The target is a universal stress protein family protein from Modestobacter roseus.

Target sequence: MPAPSLLRVRRSSPVQPPEAAGPPPPGARRRLLAVVLDETDLDTLLPPAIAAAVLDDRPLTVAVLRPSPGWTIDAALVAALAVESERVTGQLTARAGARVRAAGLEPHVVVHHVRGLRGRRRATALTRALREVARRYDAEPIVRPLP

Starting minibinder sequence: GEVLILKSYGMPFPVIIKKDGDYFKIIVNGRPYVANFNKKTLIRKIEKFLKRMKERAKKTKDPDDREFLEIIIEFLEAMLEILRKLD

Co-folded model of the target and the binder:
């Protein structure tokens, strides 16, 4: 008999005890996803995303998109830019979390690094990043930055 | 279905409330999000959330947090104004 590790335990025919918690039912509603780039997005995109999450009783994920660092042969410059980029990322994620918490929701803030945010293909890069983050966190996008 | 636009309430992009039979859909920045509530249920939920946001804004000591909560409050009040006019 192949693959016994894939066998699910059958439900018992008797009713489960009323105080025992079983696994959540299949098809639980997905997280809502708000995608943001900067502090302006936190002011303009979070209010409608929070309202949607509260009104529809769904958890909210805020994805902060950051440009991937460029490469240069000047190692000191690369290191300085990386430190500054990490500082900005930390500030954005902390502020996003604080705002979600201030509204009474449990914060869930993630960072996703994206190639091409600074180039002519920004709209394509944003669309690709949104799809990847939505898939990674099994989330439904509801707000996103303008291309 | 009826289409209501919240653009005039200070949002930088359209937030559309669309009636679909007995249910309302919220469309933000062109992305549909579905809130399947009748009008009375939706108004009651918004009123409850609005009351909670006002209480939190009064108690919050951080001025940045309070400013953000006022943005949410203004958004919710705009939604209520539109929904209450809808028949």
């Amino acid at each position: 008999m192949p693959a016994p590790s894939l066998l699910r335990v059958r439900r018992s025919s008797p009713v489960q005890p009323p105080e025992a918690a079983g696994p959540p039912p299949p098809g639980a509603r997905r997280r809502l996803l708000a995608v943001v780039l900067d502090e302006t997005d936190l002011d303009t995109l979070l209010p409608p995303a929070i309202a949607a999450a509260v009104l529809d009783d769904r958890p909210l994920t805020v994805a902060v998109l950051r440009p991937s660092p460029g490469w240069t042969i000047d190692a000191a410059l690369v290191a300085a830019l990386a430190v500054e980029s990490e500082r900005v990322t930390g500030q954005l994620t902390a502020r996003a979390g604080a705002r979600v918490r201030a509204a009474g929701l449990e914060p869930h803030v993630v960072v996703h690094h994206v190639r091409g945010l600074r180039g002519r293909r920004r709209a394509t890069a944003l669309t690709r990043a949104l799809r990847e983050v939505a898939r990674r966190y099994d989330a439904e996008p509801i707000v996103r930055p303008l291309p | 279905g009826e289409v209501l636009i919240l653009k005039s309430y200070g949002m930088p992009f359209p937030v559309i409330i669309k009636k679909d039979g007995d249910y309302f859909k919220i469309i933000v920045n062109g992305r549909p999000y579905v809130a399947n509530f009748n009008k009375k249920t939706l108004i009651r939920k918004i009123e409850k959330f609005l009351k909670r946001m006002k209480e939190r804004a009064k108690k919050t000591k951080d001025p940045d947090d309070r400013e953000f909560l006022e943005i949410i409050i203004e958004f919710l009040e705009a939604m209520l104004e539109i929904l209450r006019k809808l028949d």

Every structure and every effect on binding described here is a computed prediction, not a measurement.

Consider Leu42→Ala + Met53→Arg + Asp65→Asn + Leu69→Phe in the binder. Relative to the starting design, our first incumbent, predicted affinity is sharply lowered. Leu42 only grazes target Leu55, but Met53 on the binder's first helix and Asp65 and Leu69 on its second cover target Ala102 and Ala103. The candidate cannot be placed reliably, perhaps because these alanines offer no partner for a charge and little room for a ring.

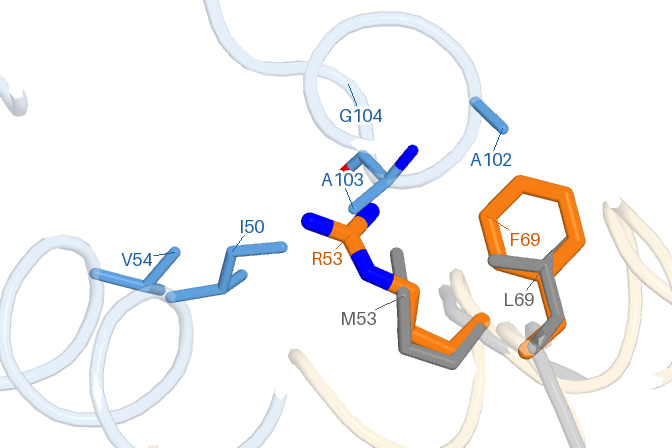
Met53→Arg and Leu69→Phe overlaid near target Ala102 and Ala103, with old side chains gray, new ones orange and target residues blue. In every panel, a dashed line is a polar contact in that particular model; the text follows the consensus of the predictions, so the two can differ.

The complex bearing Asn29→Val + Arg31→Tyr + Tyr33→Lys + Phe49→Val is predicted to be looser than the incumbent's. Valine cannot make the side-chain hydrogen bond that loop residue Asn29 offers the backbone of target Arg144. On the binder's third strand, Tyr31 preserves the old contacts, but Lys33 abandons target Ala52, Asp56 and Ile142. Val49, in the first helix, trades target Ala51 for Leu55.

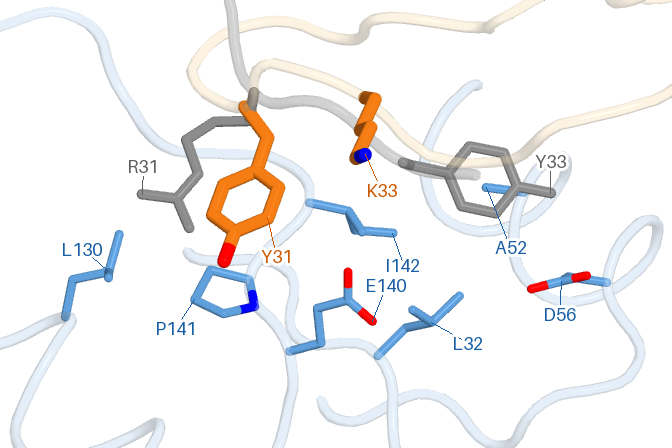
Arg31→Tyr and Tyr33→Lys with target Ala52, Asp56, Pro141 and Ile142.

The computed effect of Met11→Gly + Lys18→Glu + Val34→Ile + Ile71→Leu on binding is an improvement, and this candidate becomes the incumbent. Gly11 gives up target Pro48, while Glu18 and Ile34 make no lasting contact. On the second helix, Leu71 reaches target Asp43 instead of Pro47, which binder Phe75 picks up. These small exchanges do not clearly explain the gain.

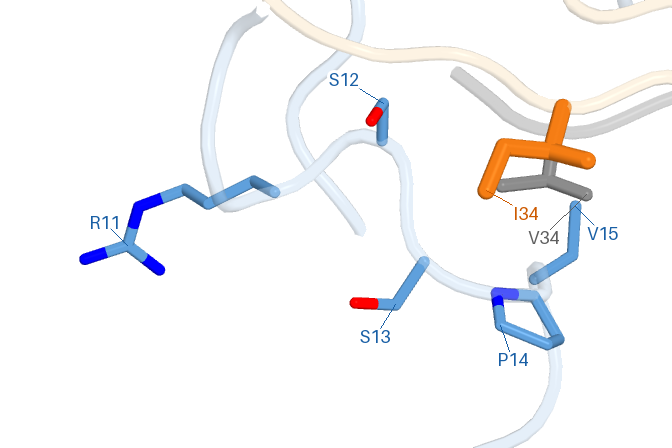
Val34→Ile, with the old binder overlaid on the new pose and target Arg11 through Val15 drawn.

Upon Tyr9→Trp + Tyr33→Leu + Phe49→Arg + Arg52→Ser, the complex is expected to form less readily. Trp9 adds target Pro48 to its Pro47 contact, Ser52 lets go of target Val54, and Leu33 keeps target Ala52 and Ile142 without the tyrosine's hydrogen bonds. Arg49 finds a salt bridge to target Asp57 but leaves Ala51 as the binder shifts. That new polar contact may be poor compensation for a ring on a hydrophobic helix face.

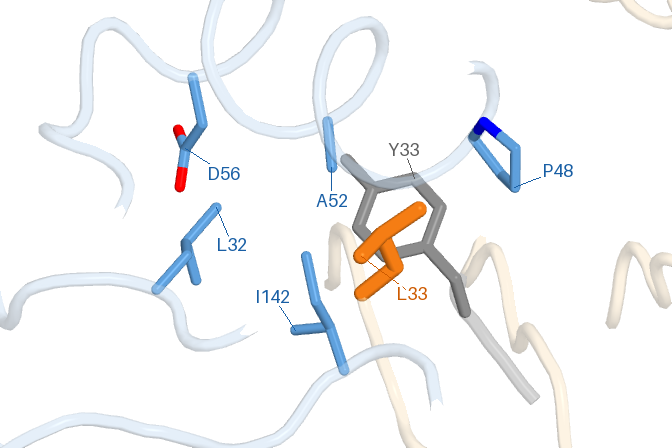
Tyr33→Leu with target Leu32, Ala52, Asp56 and Ile142.

Now take Phe13→Ala + Pro32→Val + Arg56→Gln + Phe75→Val. Predicted affinity falls far below the incumbent's, and no dependable pose emerges. Phe13 and Pro32 have little contact to lose at this stage. Arg56, however, hydrogen-bonds to the backbone of target Arg101 and Ala102, and Phe75 spans target Pro47, Pro48 and Ala51. Shorter side chains probably fall short of both sites.

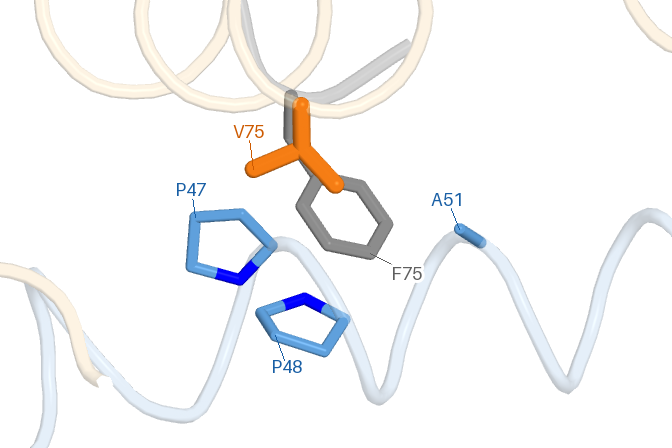
Phe75→Val overlaid beside target Pro47, Pro48 and Ala51.

With Phe13→Met + Lys25→Tyr + Asn29→Pro + Phe68→Tyr, the modelled complex is much looser, its geometry uncertain. Phe13 and Lys25 are not steadily engaged, but proline removes the hydrogen-bonding amide at 29. Phe68, on the second helix, nestles among target Leu46, Pro47, Ile50 and Arg99, a largely nonpolar niche where an added hydroxyl could be costly.

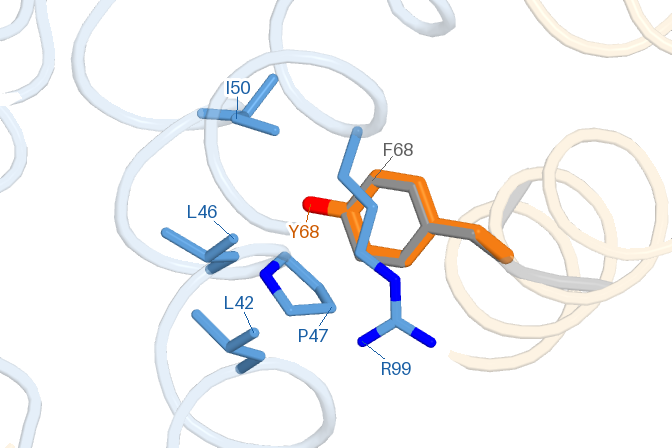
Phe68→Tyr overlaid among target Leu46, Pro47, Ile50 and Arg99.

The predicted effect of Phe13→Leu + Lys25→Leu + Pro32→Arg + Met53→Arg is a large reduction in binding. No reliable complex is available to inspect. Of the replaced residues, only Met53 has a firm contact, with target Ala103. Arginine here recurs from the first candidate, which makes a charge on this nonpolar patch a suspect without isolating it.

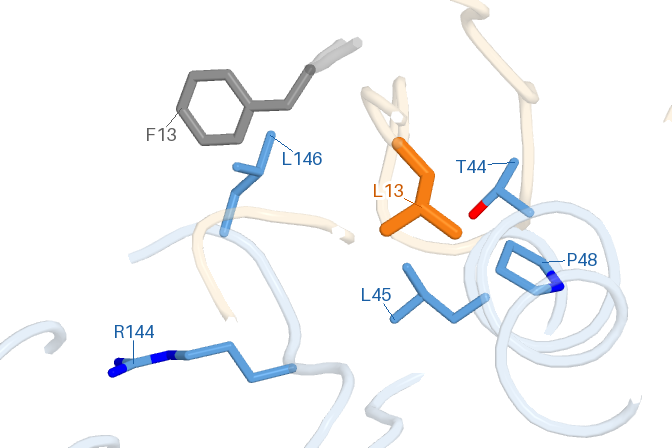
Phe13→Leu overlaid near target Thr44, Leu45, Pro48 and Arg144.

Upon Glu18→Lys + Phe49→Ile + Leu71→Phe + Met79→Ser, the complex is expected to form far less readily, and the binder finds no convincing position. Glu18 is off the interface and Met79 merely brushes target Leu55. Branched isoleucine may cover target Ala51 and Val54 less well than flat Phe49, and Phe71 puts a bulky ring where leucine meets target Asp43.

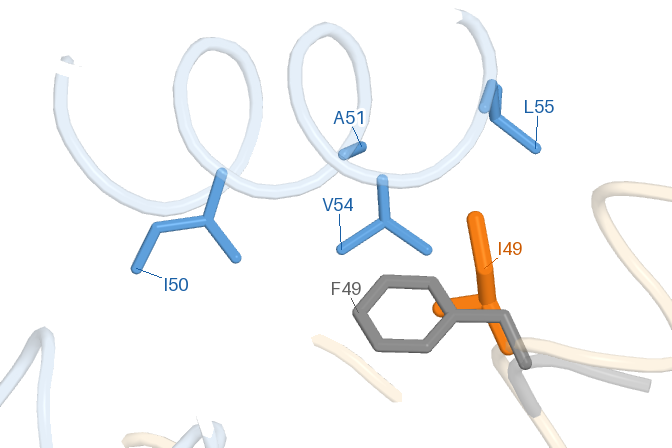
Phe49→Ile overlaid beside target Ile50, Ala51, Val54 and Leu55.

Consider Leu4→Lys + Phe13→Met + Tyr33→Val + Ile72→Leu. Predicted affinity is raised, giving a new incumbent. The binder resettles, and flexible Met13 lies against target Leu45, Arg144 and Pro145, where phenylalanine had no steady hold. Val33 forgoes the tyrosine's hydrogen bonds, but keeps target Ala52 and Ile142, adds Leu32, and bonds through its backbone to Arg58. Valine suits a strand and may allow a closer approach. Binder Asn29 switches to the backbone of target Val143, Leu72 keeps target Pro47 but loses Ile50, and Lys4 stays clear. Met13 also appeared in a much weaker prediction, so the credit belongs to the combination.

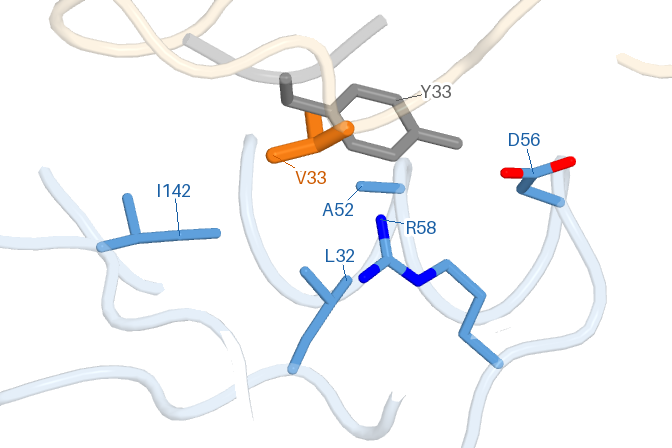
Tyr33→Val with target Leu32, Ala52, Arg58 and Ile142.

The complex carrying Ala35→Val + Phe68→Ala + Leu69→Ile + Phe75→Glu is predicted to be much looser than the incumbent's. Val35 stays peripheral and Ile69 still meets target Ala102. Ala68, though, loses target Leu46, Pro47 and Ile50, while Glu75 loses Ala51 and sets a carboxylate against the target's prolines. Stripping both rings from the second helix probably hollows out the hydrophobic core of the interface.

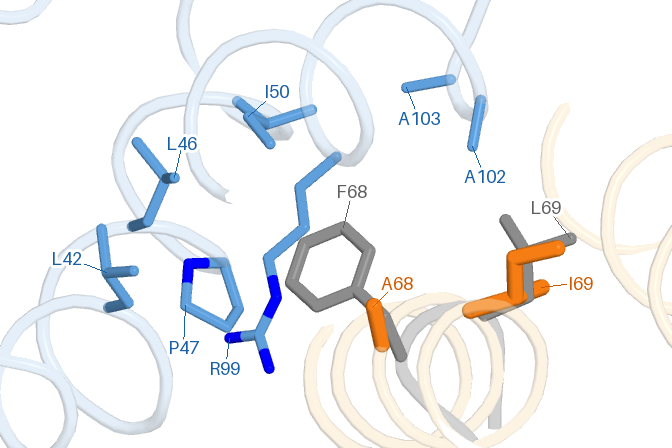
Phe68→Ala and Leu69→Ile with target Leu46, Pro47, Ile50, Arg99 and Ala102.

For Pro14→His + Asn29→Ile + Met53→Trp + Phe68→Gln, the computed effect is a steep drop in binding, with no trustworthy pose. All the replaced residues touch the target: Pro14 and Asn29 at Pro145, Met53 at Ala103, and Phe68 in its niche. Losing the Asn29 hydrogen bond, adding bulk at 53 or making 68 polar could each contribute.

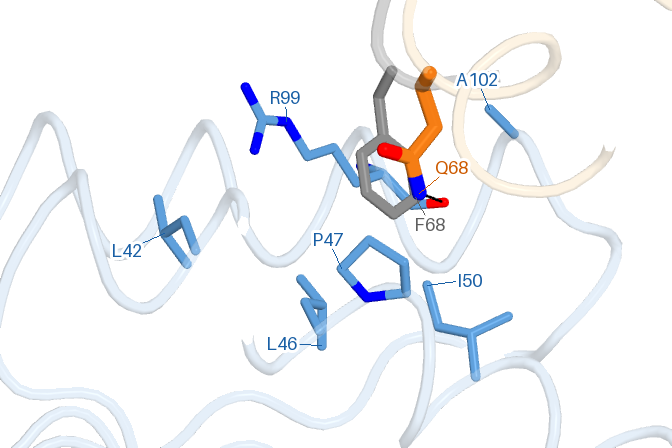
Phe68→Gln with target Leu46, Pro47, Ile50 and Arg99.

Upon Arg31→Lys + Ala35→Glu + Lys45→Arg + Ile82→Lys, the complex is expected to form more readily, and this candidate takes over as incumbent. Lys31 exchanges the arginine's hydrogen bond to target Pro141 for a salt bridge with Glu140. Arg45, in the first helix, retains the hydrogen bond to the backbone of target Leu55 and now also rests against that residue. Binder Asn29 regains the backbone of target Arg144, while Glu35 and Lys82 make no stable contact. Better pairing along the edges of the interface plausibly explains the gain.

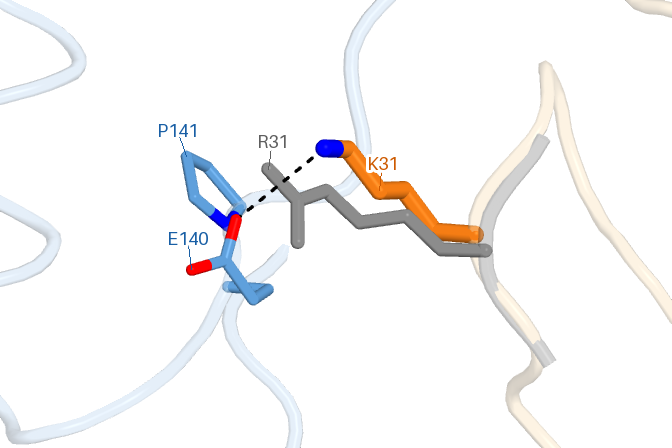
Arg31→Lys near target Glu140 and Pro141, with the old binder overlaid on the new pose.

Next take Glu2→Arg + Lys19→Gln + Asn29→Asp + Val33→Ala. Relative to the incumbent, predicted affinity is lowered. Positions 2 and 19 lie away from the target. Asp29 gains a salt bridge to target Arg144 but forfeits the backbone hydrogen bonds, and Ala33 retains only target Ile142. The Lys31 salt bridge goes as the pose shifts, so the new charge pair seems not to repay the losses.

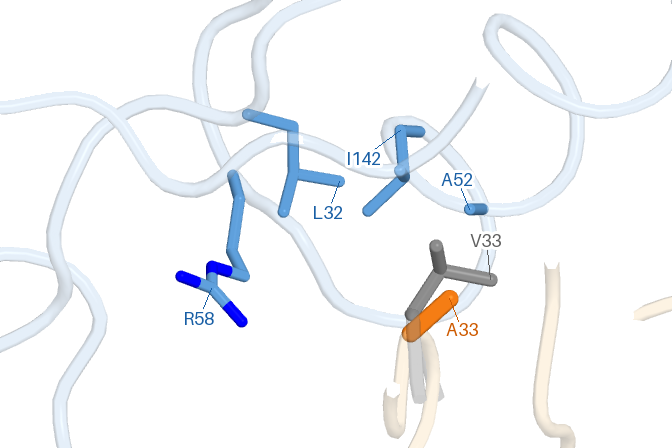
Val33→Ala with target Leu32, Ala52, Arg58 and Ile142.

The modelled complex with Ile17→Pro + Asp20→Glu + Ile34→Thr + Leu72→Tyr is far looser. Tyr72 hydrogen-bonds to the backbone of target Pro47 and Ala51, but Thr34 gives up the isoleucine's nonpolar contacts with target Ala52 and Leu55, and binder Met13 and Pro14 come off target Pro145. Neither 17 nor 20 touches the target, although proline in the first strand could distort the binder's sheet.

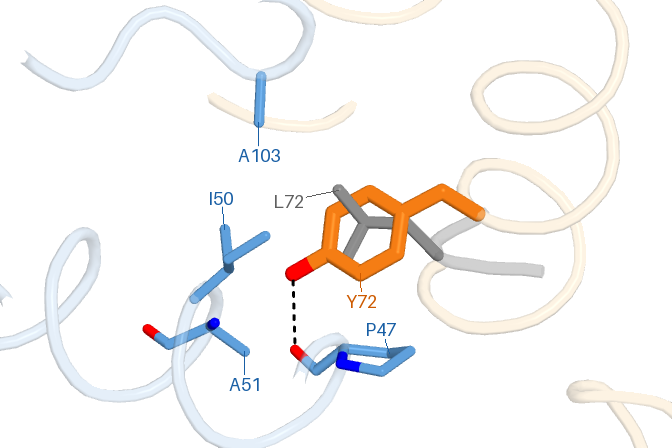
Leu72→Tyr with target Pro47, Ile50 and Ala51.

The predicted effect of Val3→Trp + Ile16→Tyr + Asn36→Pro + Arg56→Gln is a reduction in binding. Only position 56 faces the target, and glutamine loses the hydrogen bonds to the backbone of Arg101 and Ala102. A long cationic side chain probably suits the exposed carbonyls at the end of that target helix. The other substitutions might act through the fold.

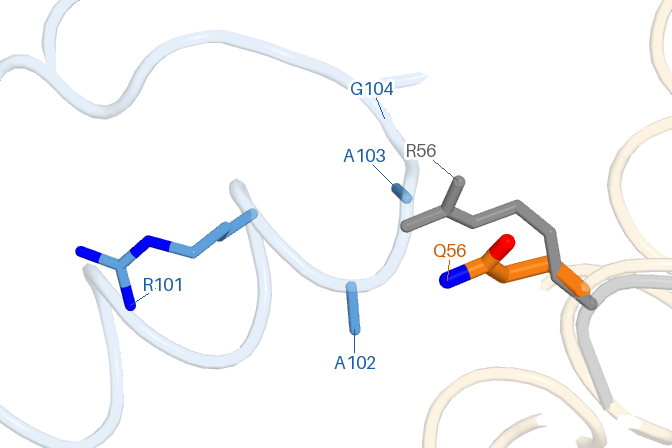
Arg56→Gln with target Arg101, Ala102 and Ala103.

Upon Val15→Glu + Glu18→Trp + Phe49→Met + Phe75→Ile, the complex is expected to form much less readily, and its arrangement is unresolved. Position 18 makes no contact, but Val15 and Phe75 both lean on target Pro48, and Phe49 covers target Ile50 and Val54. A charge beside the proline and the loss of both rings would plausibly undo this nonpolar surface.

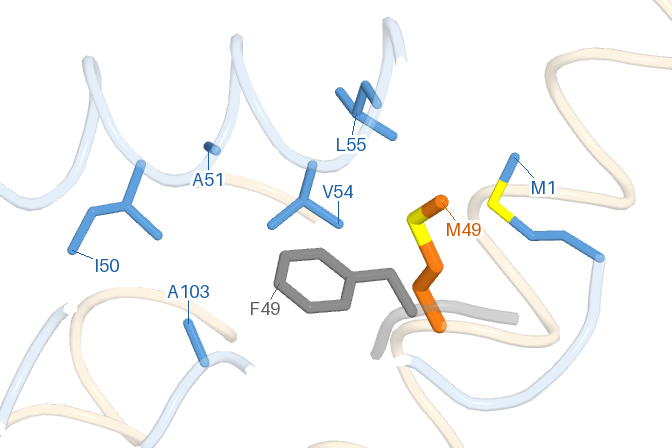
Phe49→Met overlaid beside target Ile50, Ala51, Val54 and Leu55.

Consider Gly10→Ser + Asp20→Asn + Val33→Ala + Phe37→Leu. Predicted affinity drops below the incumbent's. Ser10 and Asn20 are unengaged, and Leu37 only skims target Asp56, where phenylalanine sat firmly. Ala33 keeps the backbone bond to target Arg58 but loses Leu32, Ala52 and Ile142, again suggesting that a methyl group is too small for this pocket.

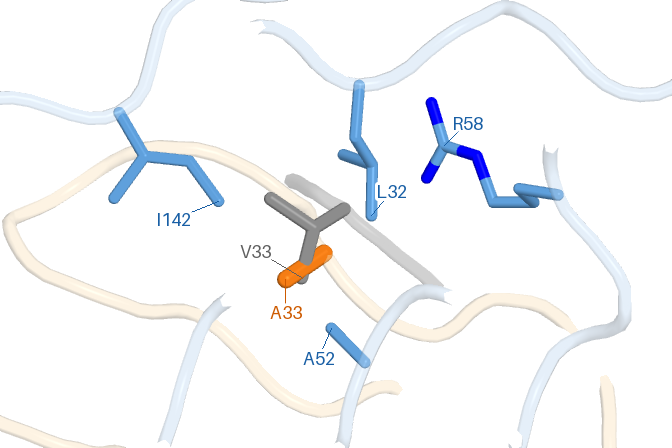
Val33→Ala amid target Leu32, Ala52, Arg58 and Ile142.

The complex bearing Gly1→Phe + Tyr23→Ile + Lys31→Glu + Arg56→Lys is predicted to be looser. Phe1 and Ile23 do not engage the target, and Lys56 preserves the arginine's backbone hydrogen bonds. The likeliest cause is Glu31, which turns the salt bridge with target Glu140 into a meeting of like charges.

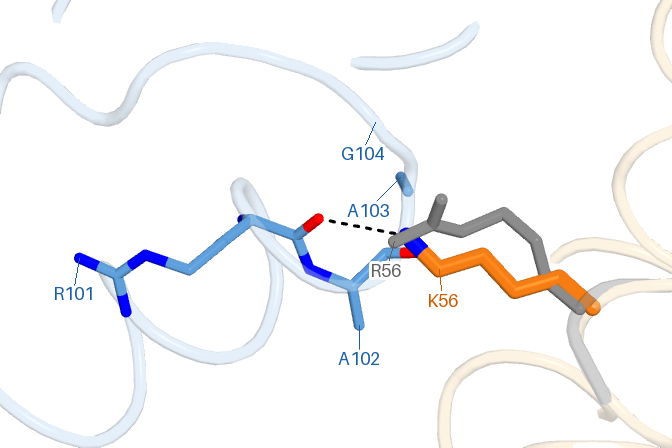
Arg56→Lys with target Arg101, Ala102 and Ala103.

The best design is therefore the incumbent established by Arg31→Lys + Ala35→Glu + Lys45→Arg + Ile82→Lys, which also carries both earlier accepted sets. It is predicted to bind far better than the starting design, with a confidently modelled interface.

Final sequence: GEVKILKSYGGPMPVIIEKDGDYFKIIVNGKPVIENFNKKTLIRRIEKFLKRMKERAKKTKDPDDREFLELLIEFLEAMLEKLRKLD

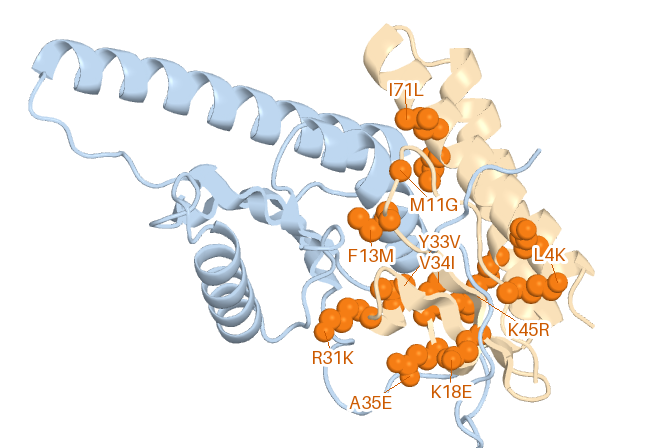
The final complex, with the target pale blue, the binder pale orange and side chains that differ from the start as orange spheres.

Because substitutions always came in groups, preferences at single positions remain inferences. The predictions favor a hydrophobic core over the target helix running from Leu46 to Leu55, built from binder Phe49, Phe68 and Phe75 and supported by Val15, Ile34 and Leu72, with Met53 covering target Ala103. Alongside it, they favor a compact, branched Val33 between target Leu32, Ala52 and Ile142, and Met13 and Pro14 against target Pro145.

At the rim, the predictions favor side chains that hydrogen-bond to the target's backbone, namely Asn29 to Val143 and Arg144, Arg45 to Leu55, and Arg56 to Arg101 and Ala102, together with Lys31 opposite target Glu140. They argue against replacing the core phenylalanines, putting charge on the nonpolar patches, shrinking 33 to alanine, placing an acid at 31, or buying a new polar contact at the expense of existing packing.